Side-chain changes in a nanobody designed against a STAS-like domain protein

The target was a STAS-like domain-containing protein from Gammaproteobacteria, possibly a single domain of the full protein. The site in question was mostly helical, with a short stretch of loop, and mixed hydrophobic side chains with charged and polar ones.

Target sequence: MMQTIYVKDFSQYPGPRYIKDGKASGEEFRDTILIPAIRKDPSLILNLDGTEGYGSSFLEETFGGAIRKGIEAEVILNIVNNLVSEDDPDIIYEIKNYVEKEIGIQMSKGQ

The starting binder was a 119-residue nanobody (VHH): QVQLVESGGGLVQAGGSLRLSCAASGSIGSILEMGWYRQAPGKQRELVATISLSGSTKYADSVKGRFTISRDNAKNTVYLQMNSLKPEDTAVYYCRHRSVRGRRGLDYWGQGTQVTVSS

A model of the two together, with the target as the first chain:
């Protein structure tokens, strides 16, 4: 059975980029929840519903940041293509933009 | 291995319409961008339209308002709806997919489909 991770279980207010910027940061979620979960099951489902919205910095650091931390671009793309966000489908497009941009940066560096 | 197969080309009268399709077969990786390019005899290959992962589109100035690019991610297929065709649209049209496999960027081209617009 595929693992489903709910961001709302981490925080209802995911907002800042870095741990130093405040609670429930993209850096914290990426490092303590997302990357460990990917190592267990790279085909996991990430469910974004049930929060009080998302900070753009949180989203960029979570998904773009995972690629910067060395997670394979294809793994992140597959997760992004299977995101659940019925509350706000537009954030899926925002996340796709962040991921596409970071992949472009990484390819220009020869990764 | 991976193949991109274009279809939908042919001969059409000026003012007419054609719909090009390009389906990917084989292990293409995860697709970032799909697009259409064209090359007329004696000319360099030029961009016609692209569509990104997020759905953002880009068009050559010469086709804006007449051509529409779209994609079906489930089928790894890109489409080009060509309306109000002109004789100067006559060219071989090539499909392009940019993708990733693991950490590696991949760039695939189709063999091309002829579009001929008669006056």
């Amino acid at each position: 059975m595929m693992q489903t991770i709910y961001v709302k279980d981490f925080s209802q207010y995911p907002g800042p980029r870095y741990i130093k910027d405040g609670k429930a940061s993209g850096e914290e979620f990426r490092d303590t929840i997302l990357i460990p979960a990917i190592r267990k099951d790279p085909s996991l489902i990430l469910n974004l519903d049930g929060t009080e919205g998302y900070g753009s910095s949180f989203l960029e650091e979570t998904f773009g940041g995972a690629i910067r931390k060395g997670i394979e671009a294809e793994v992140i793309l597959n997760i992004v293509n299977n995101l659940v966000s019925e509350d706000d489908p537009d954030i899926i497009y925002e996340i796709k933009n962040y991921v596409e941009k970071e992949i472009g940066i990484q390819m220009s560096k020869g990764q | 291995q991976v193949q991109l197969v274009e279809s939908g080309g042919g001969l059409v009268q000026a003012g007419g319409s054609l719909r090009l399709s390009c389906a990917a077969s084989g292990s293409i990786g995860s697709i970032l961008e799909m697009g259409w390019y064209r090359q007329a005899p004696g000319k360099q290959r030029e961009l016609v339209a692209t569509i990104s992962l997020s759905g953002s589109t880009k068009y050559a100035d010469s086709v804006k308002g007449r051509f529409t690019i779209s994609r079906d991610n489930a089928k790894n297929t890109v489409y080009l709806q060509m309306n109000s065709l002109k004789p100067e649209d006559t060219a071989v049209y090539y499909c392009r997919h940019r993708s990733v496999r693991g950490r590696r960027g991949l760039d695939y081209w189709g063999q091309g489909t002829q579009v001929t617009v008669s006056s």

Residues are numbered sequentially along each chain, without an antibody numbering scheme. All structures and binding outcomes here were computed rather than measured. A script chose the replacements, and each candidate was built on the best design so far and compared with it. The starting nanobody could not be placed on the target with confidence.

1. With Leu32Pro in CDR1, the binder was predicted to hold the target more weakly than the starting design did. Neither version had a reliable pose, so contacts could not explain the loss. Proline restricts the backbone and removes its amide hydrogen, which may have disturbed the loop. Leu32 stayed.

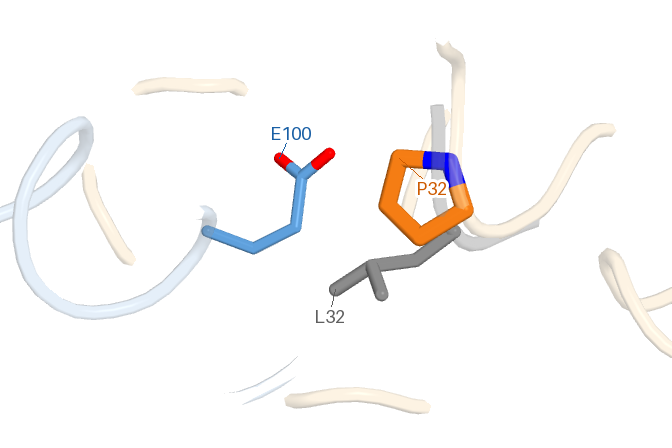
Leu32Pro near target Glu100, with the old binder laid onto the new pose, the old side chain gray, the new one orange and the target residue blue. In every panel, a dashed line is a polar contact in that particular model; the text counts only contacts that most of the models share.

2. Against the starting design, Leu32Tyr + Arg104Pro likely lost on predicted binding. The pair put a larger aromatic ring in CDR1 and a rigid residue in CDR3, and the binder's placement remained uncertain. Either could have been responsible, and both were dropped.

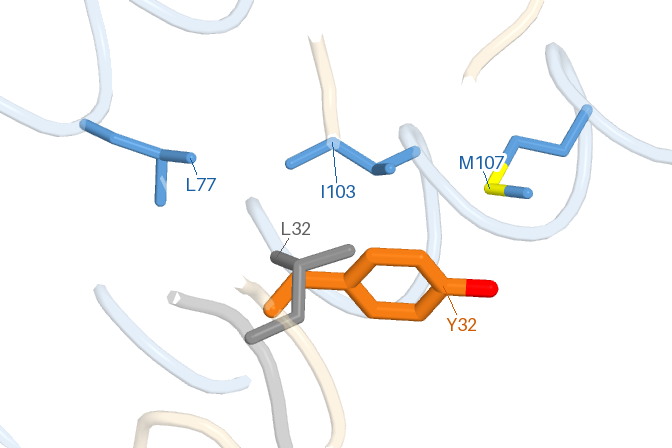
Leu32Tyr beside target Leu77, Ile103 and Met107.

3. Val100Pro in the binder's CDR3 was computed to disfavor binding. There were no trustworthy contacts to compare. The two residues are similar in size, so proline's backbone constraint was a plausible cause. Val100 was kept.

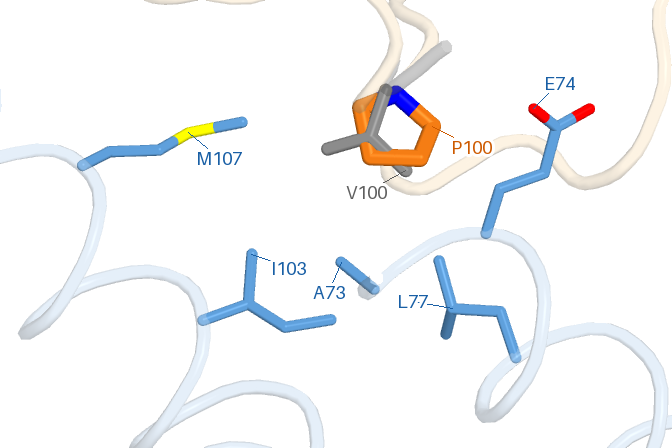
Val100Pro with target Ala73, Glu74, Leu77, Ile103 and Met107.

4. Adopting Ser30Arg was expected to loosen the hold on the target. A small hydroxyl side chain in CDR1 became long and positively charged, and the model still found no convincing placement. The cause remained open, and the replacement was discarded.

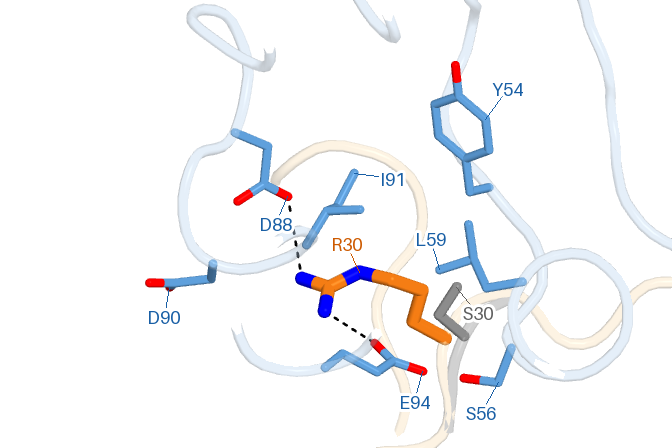
Ser30Arg, with the old binder laid onto the new pose, among target residues including Tyr54, Asp88, Asp90 and Glu94.

5. Compared with the starting design, Gly102Tyr + Arg103Leu came out behind on predicted binding. These neighboring CDR3 replacements added hydrophobic surface while removing a flexible glycine and a positive charge. With no dependable pose and both changed at once, neither could be singled out, and neither was kept.

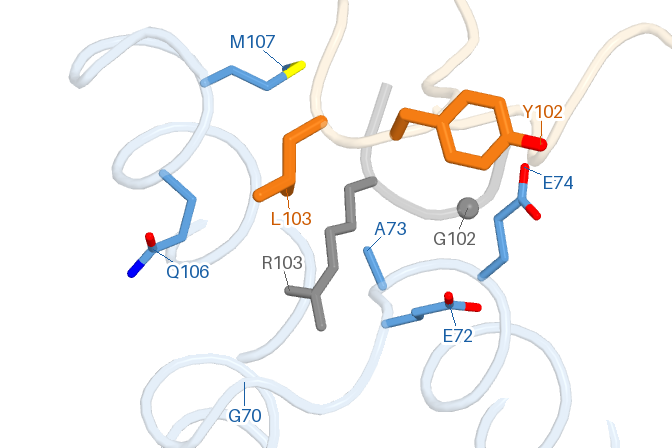
Gly102Tyr + Arg103Leu near target Glu72, Ala73, Glu74 and Met107.

6. Ser54Leu + Arg103Ala, in CDR2 and CDR3 respectively, disfavored binding in the model. Both exchanged a side chain capable of hydrogen bonding for a nonpolar one, but the pose was too uncertain to tie the loss to a contact. The starting sequence remained the best design so far.

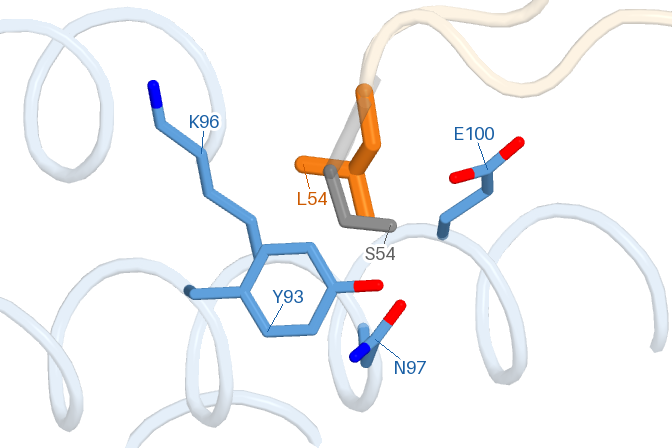
Ser54Leu beside target Tyr93, Lys96, Asn97 and Glu100.

7. With Arg103Asn, the target was predicted to be held more tightly. The nanobody now took up a credible pose, in which its Asn103 rested against target Glu72 and hydrogen-bonded to the backbone of target Ala73. A short amide probably suited this spot, where a target loop entered a helix, because it could meet the backbone at close range without arginine's long, flexible chain. This became the best design so far.

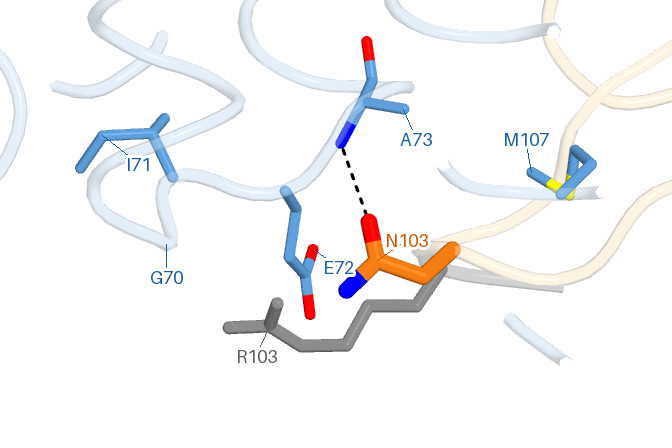
Arg103Asn with target Gly70, Ile71, Glu72, Ala73 and Met107.

8. Against that design, Asn103Tyr lost heavily on predicted binding. Asparagine had touched target Glu72 and bonded to the Ala73 backbone, whereas tyrosine left no reliable pose. Tyrosine can also hydrogen-bond, but its hydroxyl sits at the far end of a large ring, which suggested that reach and size mattered here. Asn103 stayed.

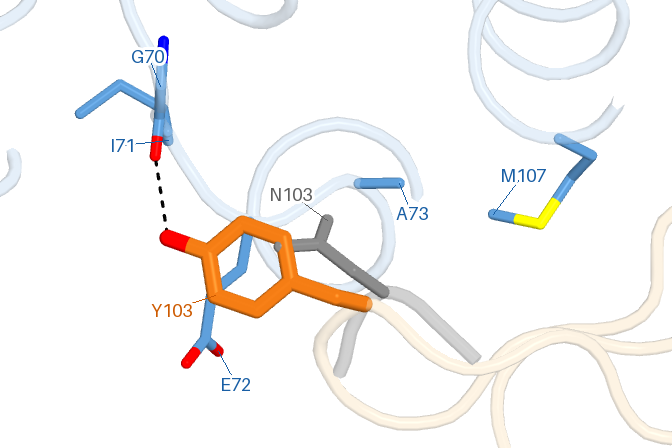
Asn103Tyr with target Gly70, Ile71, Glu72, Ala73 and Met107.

9. Leu32Arg in CDR1 was computed to disfavor binding strongly. The leucine had nestled against target Leu77 and Ile103, and with arginine the binder could no longer be placed confidently. Pressing a charge against that hydrophobic patch would presumably cost hydration with little in return. A preference for a medium aliphatic residue also fitted the earlier proline and tyrosine candidates. Leu32 was retained.

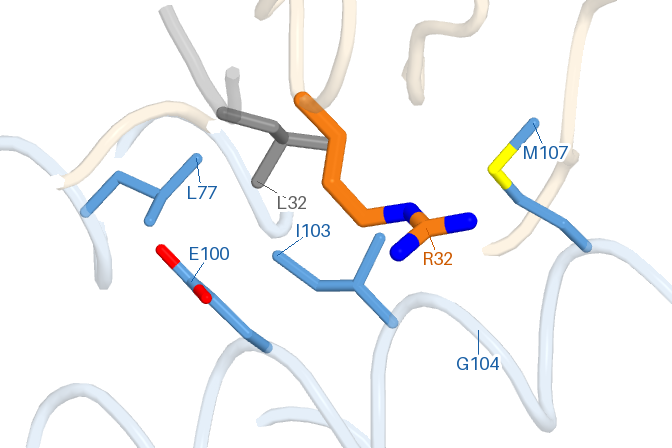
Leu32Arg near target Leu77, Glu100, Ile103 and Met107.

10. Adopting Gly29Tyr + Ser54Tyr was expected to weaken the hold on the target greatly. Binder Gly29 in CDR1 had only grazed target Glu74, while Ser54 in CDR2 had hydrogen-bonded to target Asn97. With both rings added, no convincing pose remained. Crowding at either position or loss of the serine bond could have been the cause, and the pair was rejected.

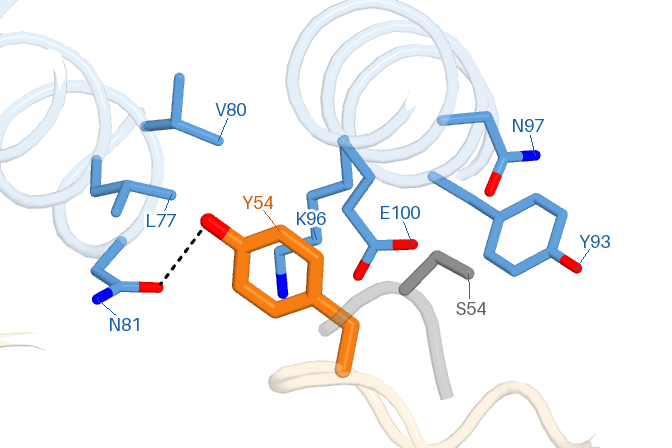
Ser54Tyr among target residues including Tyr93, Lys96, Asn97 and Glu100.

11. Set against the best design so far, Gly102Gln fell far behind on modelled binding. This CDR3 glycine had used its backbone to hydrogen-bond with target Glu74, including that residue's own backbone, and glutamine left the placement uncertain. Such a close approach may have needed glycine's small size or unusual backbone angles, consistent with the earlier loss of the pair containing Gly102Tyr. The glycine stayed.

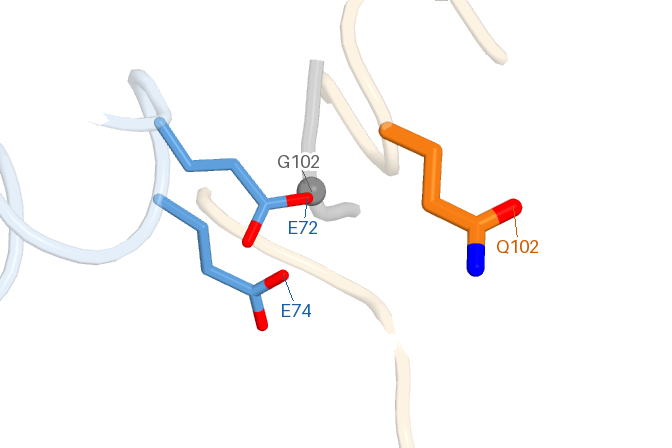
Gly102Gln beside target Glu72 and Glu74.

12. Val100Ile in CDR3 had a roughly neutral influence on predicted binding. Valine had lain against target Glu74, Leu77 and Met107, while isoleucine kept Glu74 and Met107 but not Leu77. Both are branched hydrophobic residues with similar backbone preferences, which may explain why isoleucine was tolerated where proline had not been. With no clear gain, valine was kept.

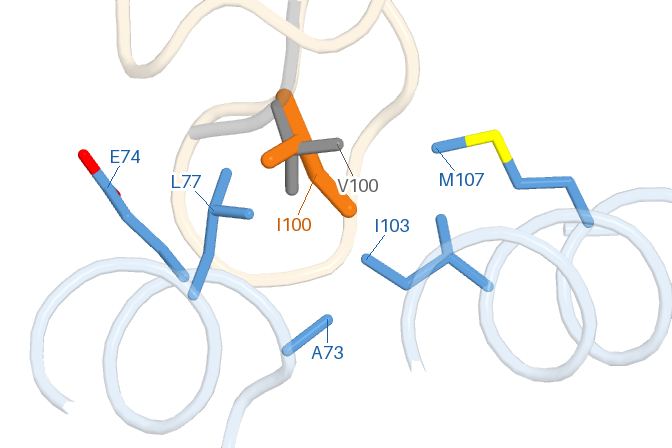
Val100Ile with target Ala73, Glu74, Leu77, Ile103 and Met107.

13. With Ser30Ala in CDR1, the binder was predicted to grip the target more tightly. Serine had contacted target Leu77 and hydrogen-bonded to Asn78. Alanine gave up that bond but sat against both Glu74 and Leu77, and binder Ser54 gained packing against target Lys96 and Asn97. A small methyl group probably suited the neighboring leucine better than a hydroxyl or the arginine tried earlier. Since hydrogen bonds compete with water, the lost one may have been worth little. Ser30Ala was carried forward alongside Arg103Asn.

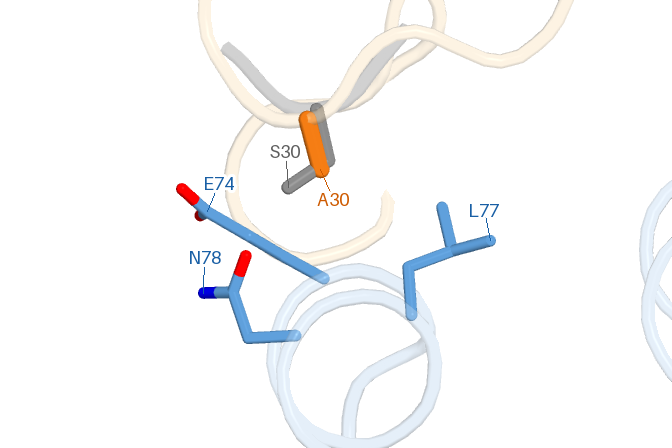
Ser30Ala beside target Glu74, Leu77 and Asn78.

14. Against this updated design, Leu53Lys lost by a wide margin on computed binding. The CDR2 leucine had fitted against target Leu77, Lys96 and Glu100, with its backbone hydrogen-bonded to Glu100. Lysine gave no dependable pose. Despite the nearby glutamate, a positive charge was probably unwelcome between target Leu77 and Lys96. The replacement was dropped.

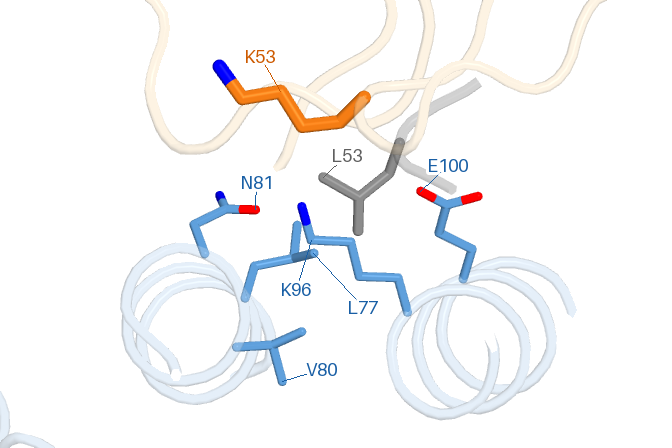
Leu53Lys with target Leu77, Val80, Asn81, Lys96 and Glu100.

15. Arg104Ala in CDR3 made little difference to predicted binding. Both side chains only brushed target Met107, so arginine's length and charge seemed to contribute little at this edge of the interface. The best design so far kept Arg104.

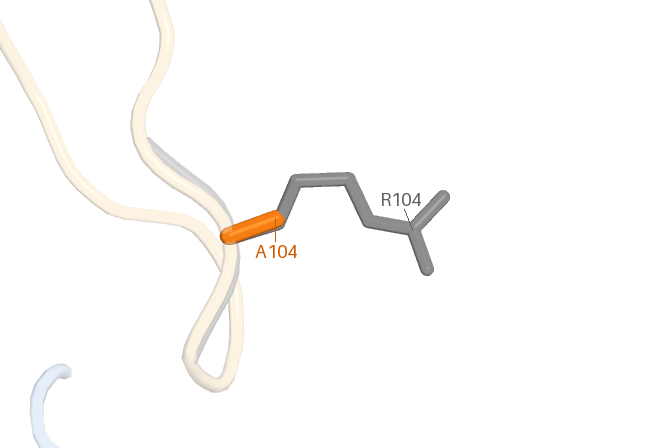
Arg104Ala, with no target residue close enough to be drawn.

16. Adopting Leu53Phe + Gly55Asp in CDR2 was expected to tighten the hold on the target. Phe53 kept contact with target Leu77 and Lys96 and reached Val80 and Asn81, although the leucine's packing and backbone bond to Glu100 were gone. Asp55 lightly touched target Tyr93, where glycine had made no lasting contact, and binder Leu32 gained contact with target Met107. The ring's reach across hydrophobic surface offered a plausible explanation, but neither replacement was tried alone, so the gain belonged to the pair. Both were carried forward.

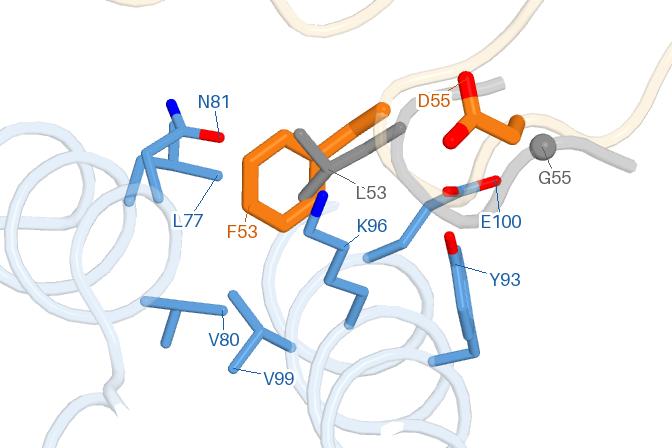
Leu53Phe + Gly55Asp among target residues including Leu77, Val80, Asn81, Tyr93 and Lys96.

17. Against the best design so far, Gly105Met likely tied on predicted binding. The CDR3 glycine had scarcely reached target Met107, whereas methionine packed against it. Binder Val100 also gained contact with target Ala73, but binder Leu32 lost its contact with Met107. Packing appeared to have been redistributed without a net benefit, and Gly105 stayed.

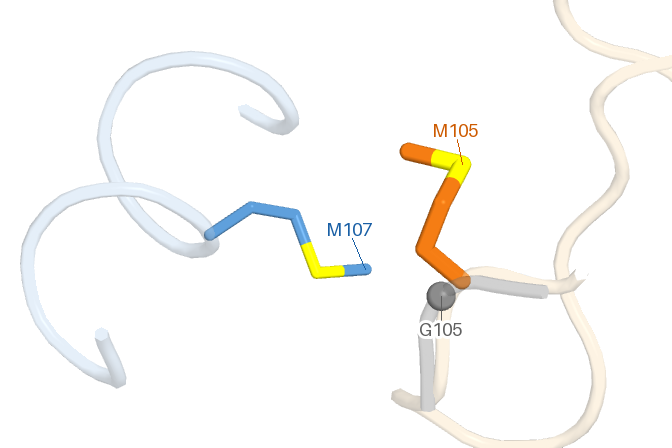
Gly105Met beside target Met107.

The best design overall was candidate 16, carrying Ser30Ala + Leu53Phe + Gly55Asp + Arg103Asn. It was predicted to bind far better than the starting nanobody, with moderate confidence in the modelled interface.

Final sequence: QVQLVESGGGLVQAGGSLRLSCAASGSIGAILEMGWYRQAPGKQRELVATISFSDSTKYADSVKGRFTISRDNAKNTVYLQMNSLKPEDTAVYYCRHRSVRGNRGLDYWGQGTQVTVSS

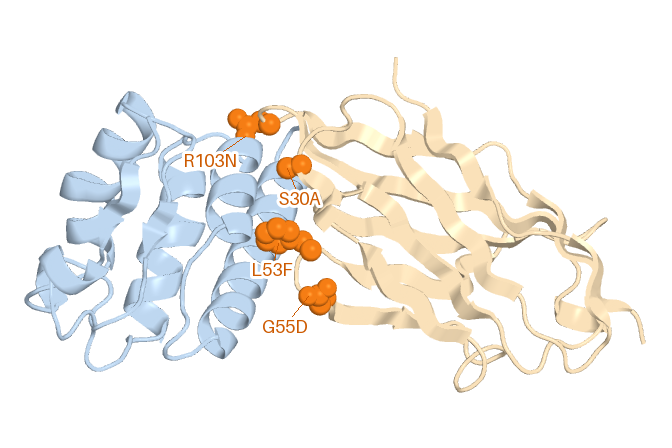
The whole final complex, with the target pale blue, the binder pale orange and the side chains that differ from the start shown as orange spheres.

Taken together, the predictions favored a binder that covered the hydrophobic surface around target Leu77 with nonpolar side chains. That meant a small alanine at binder position 30, a leucine at 32 reaching target Ile103 and Met107, and valine or isoleucine at 100. At binder position 53 they favored a hydrophobic residue, with phenylalanine doing best in the company of Asp55.

Around that patch, the favored residues were small and placed to hydrogen-bond. Binder Ser52 bonded to target Glu100, and Ser54 to target Asn97 and Glu100, although Ser52 was never varied and Ser54 was changed only in pairs. In CDR3, the predictions favored glycine at 102 for its backbone pairing with target Glu74, and asparagine at 103 for the backbone of target Ala73. Binder framework residue Arg71 lay near the like charge of target Lys96, a possible liability that went untested.

The changes tried singly at binder positions 104 and 105 brought no predicted gain. The predictions argued against positive charge at binder positions 30, 32 and 53, proline at 32 or 100, a larger residue in place of Gly102, and long or bulky side chains at 103.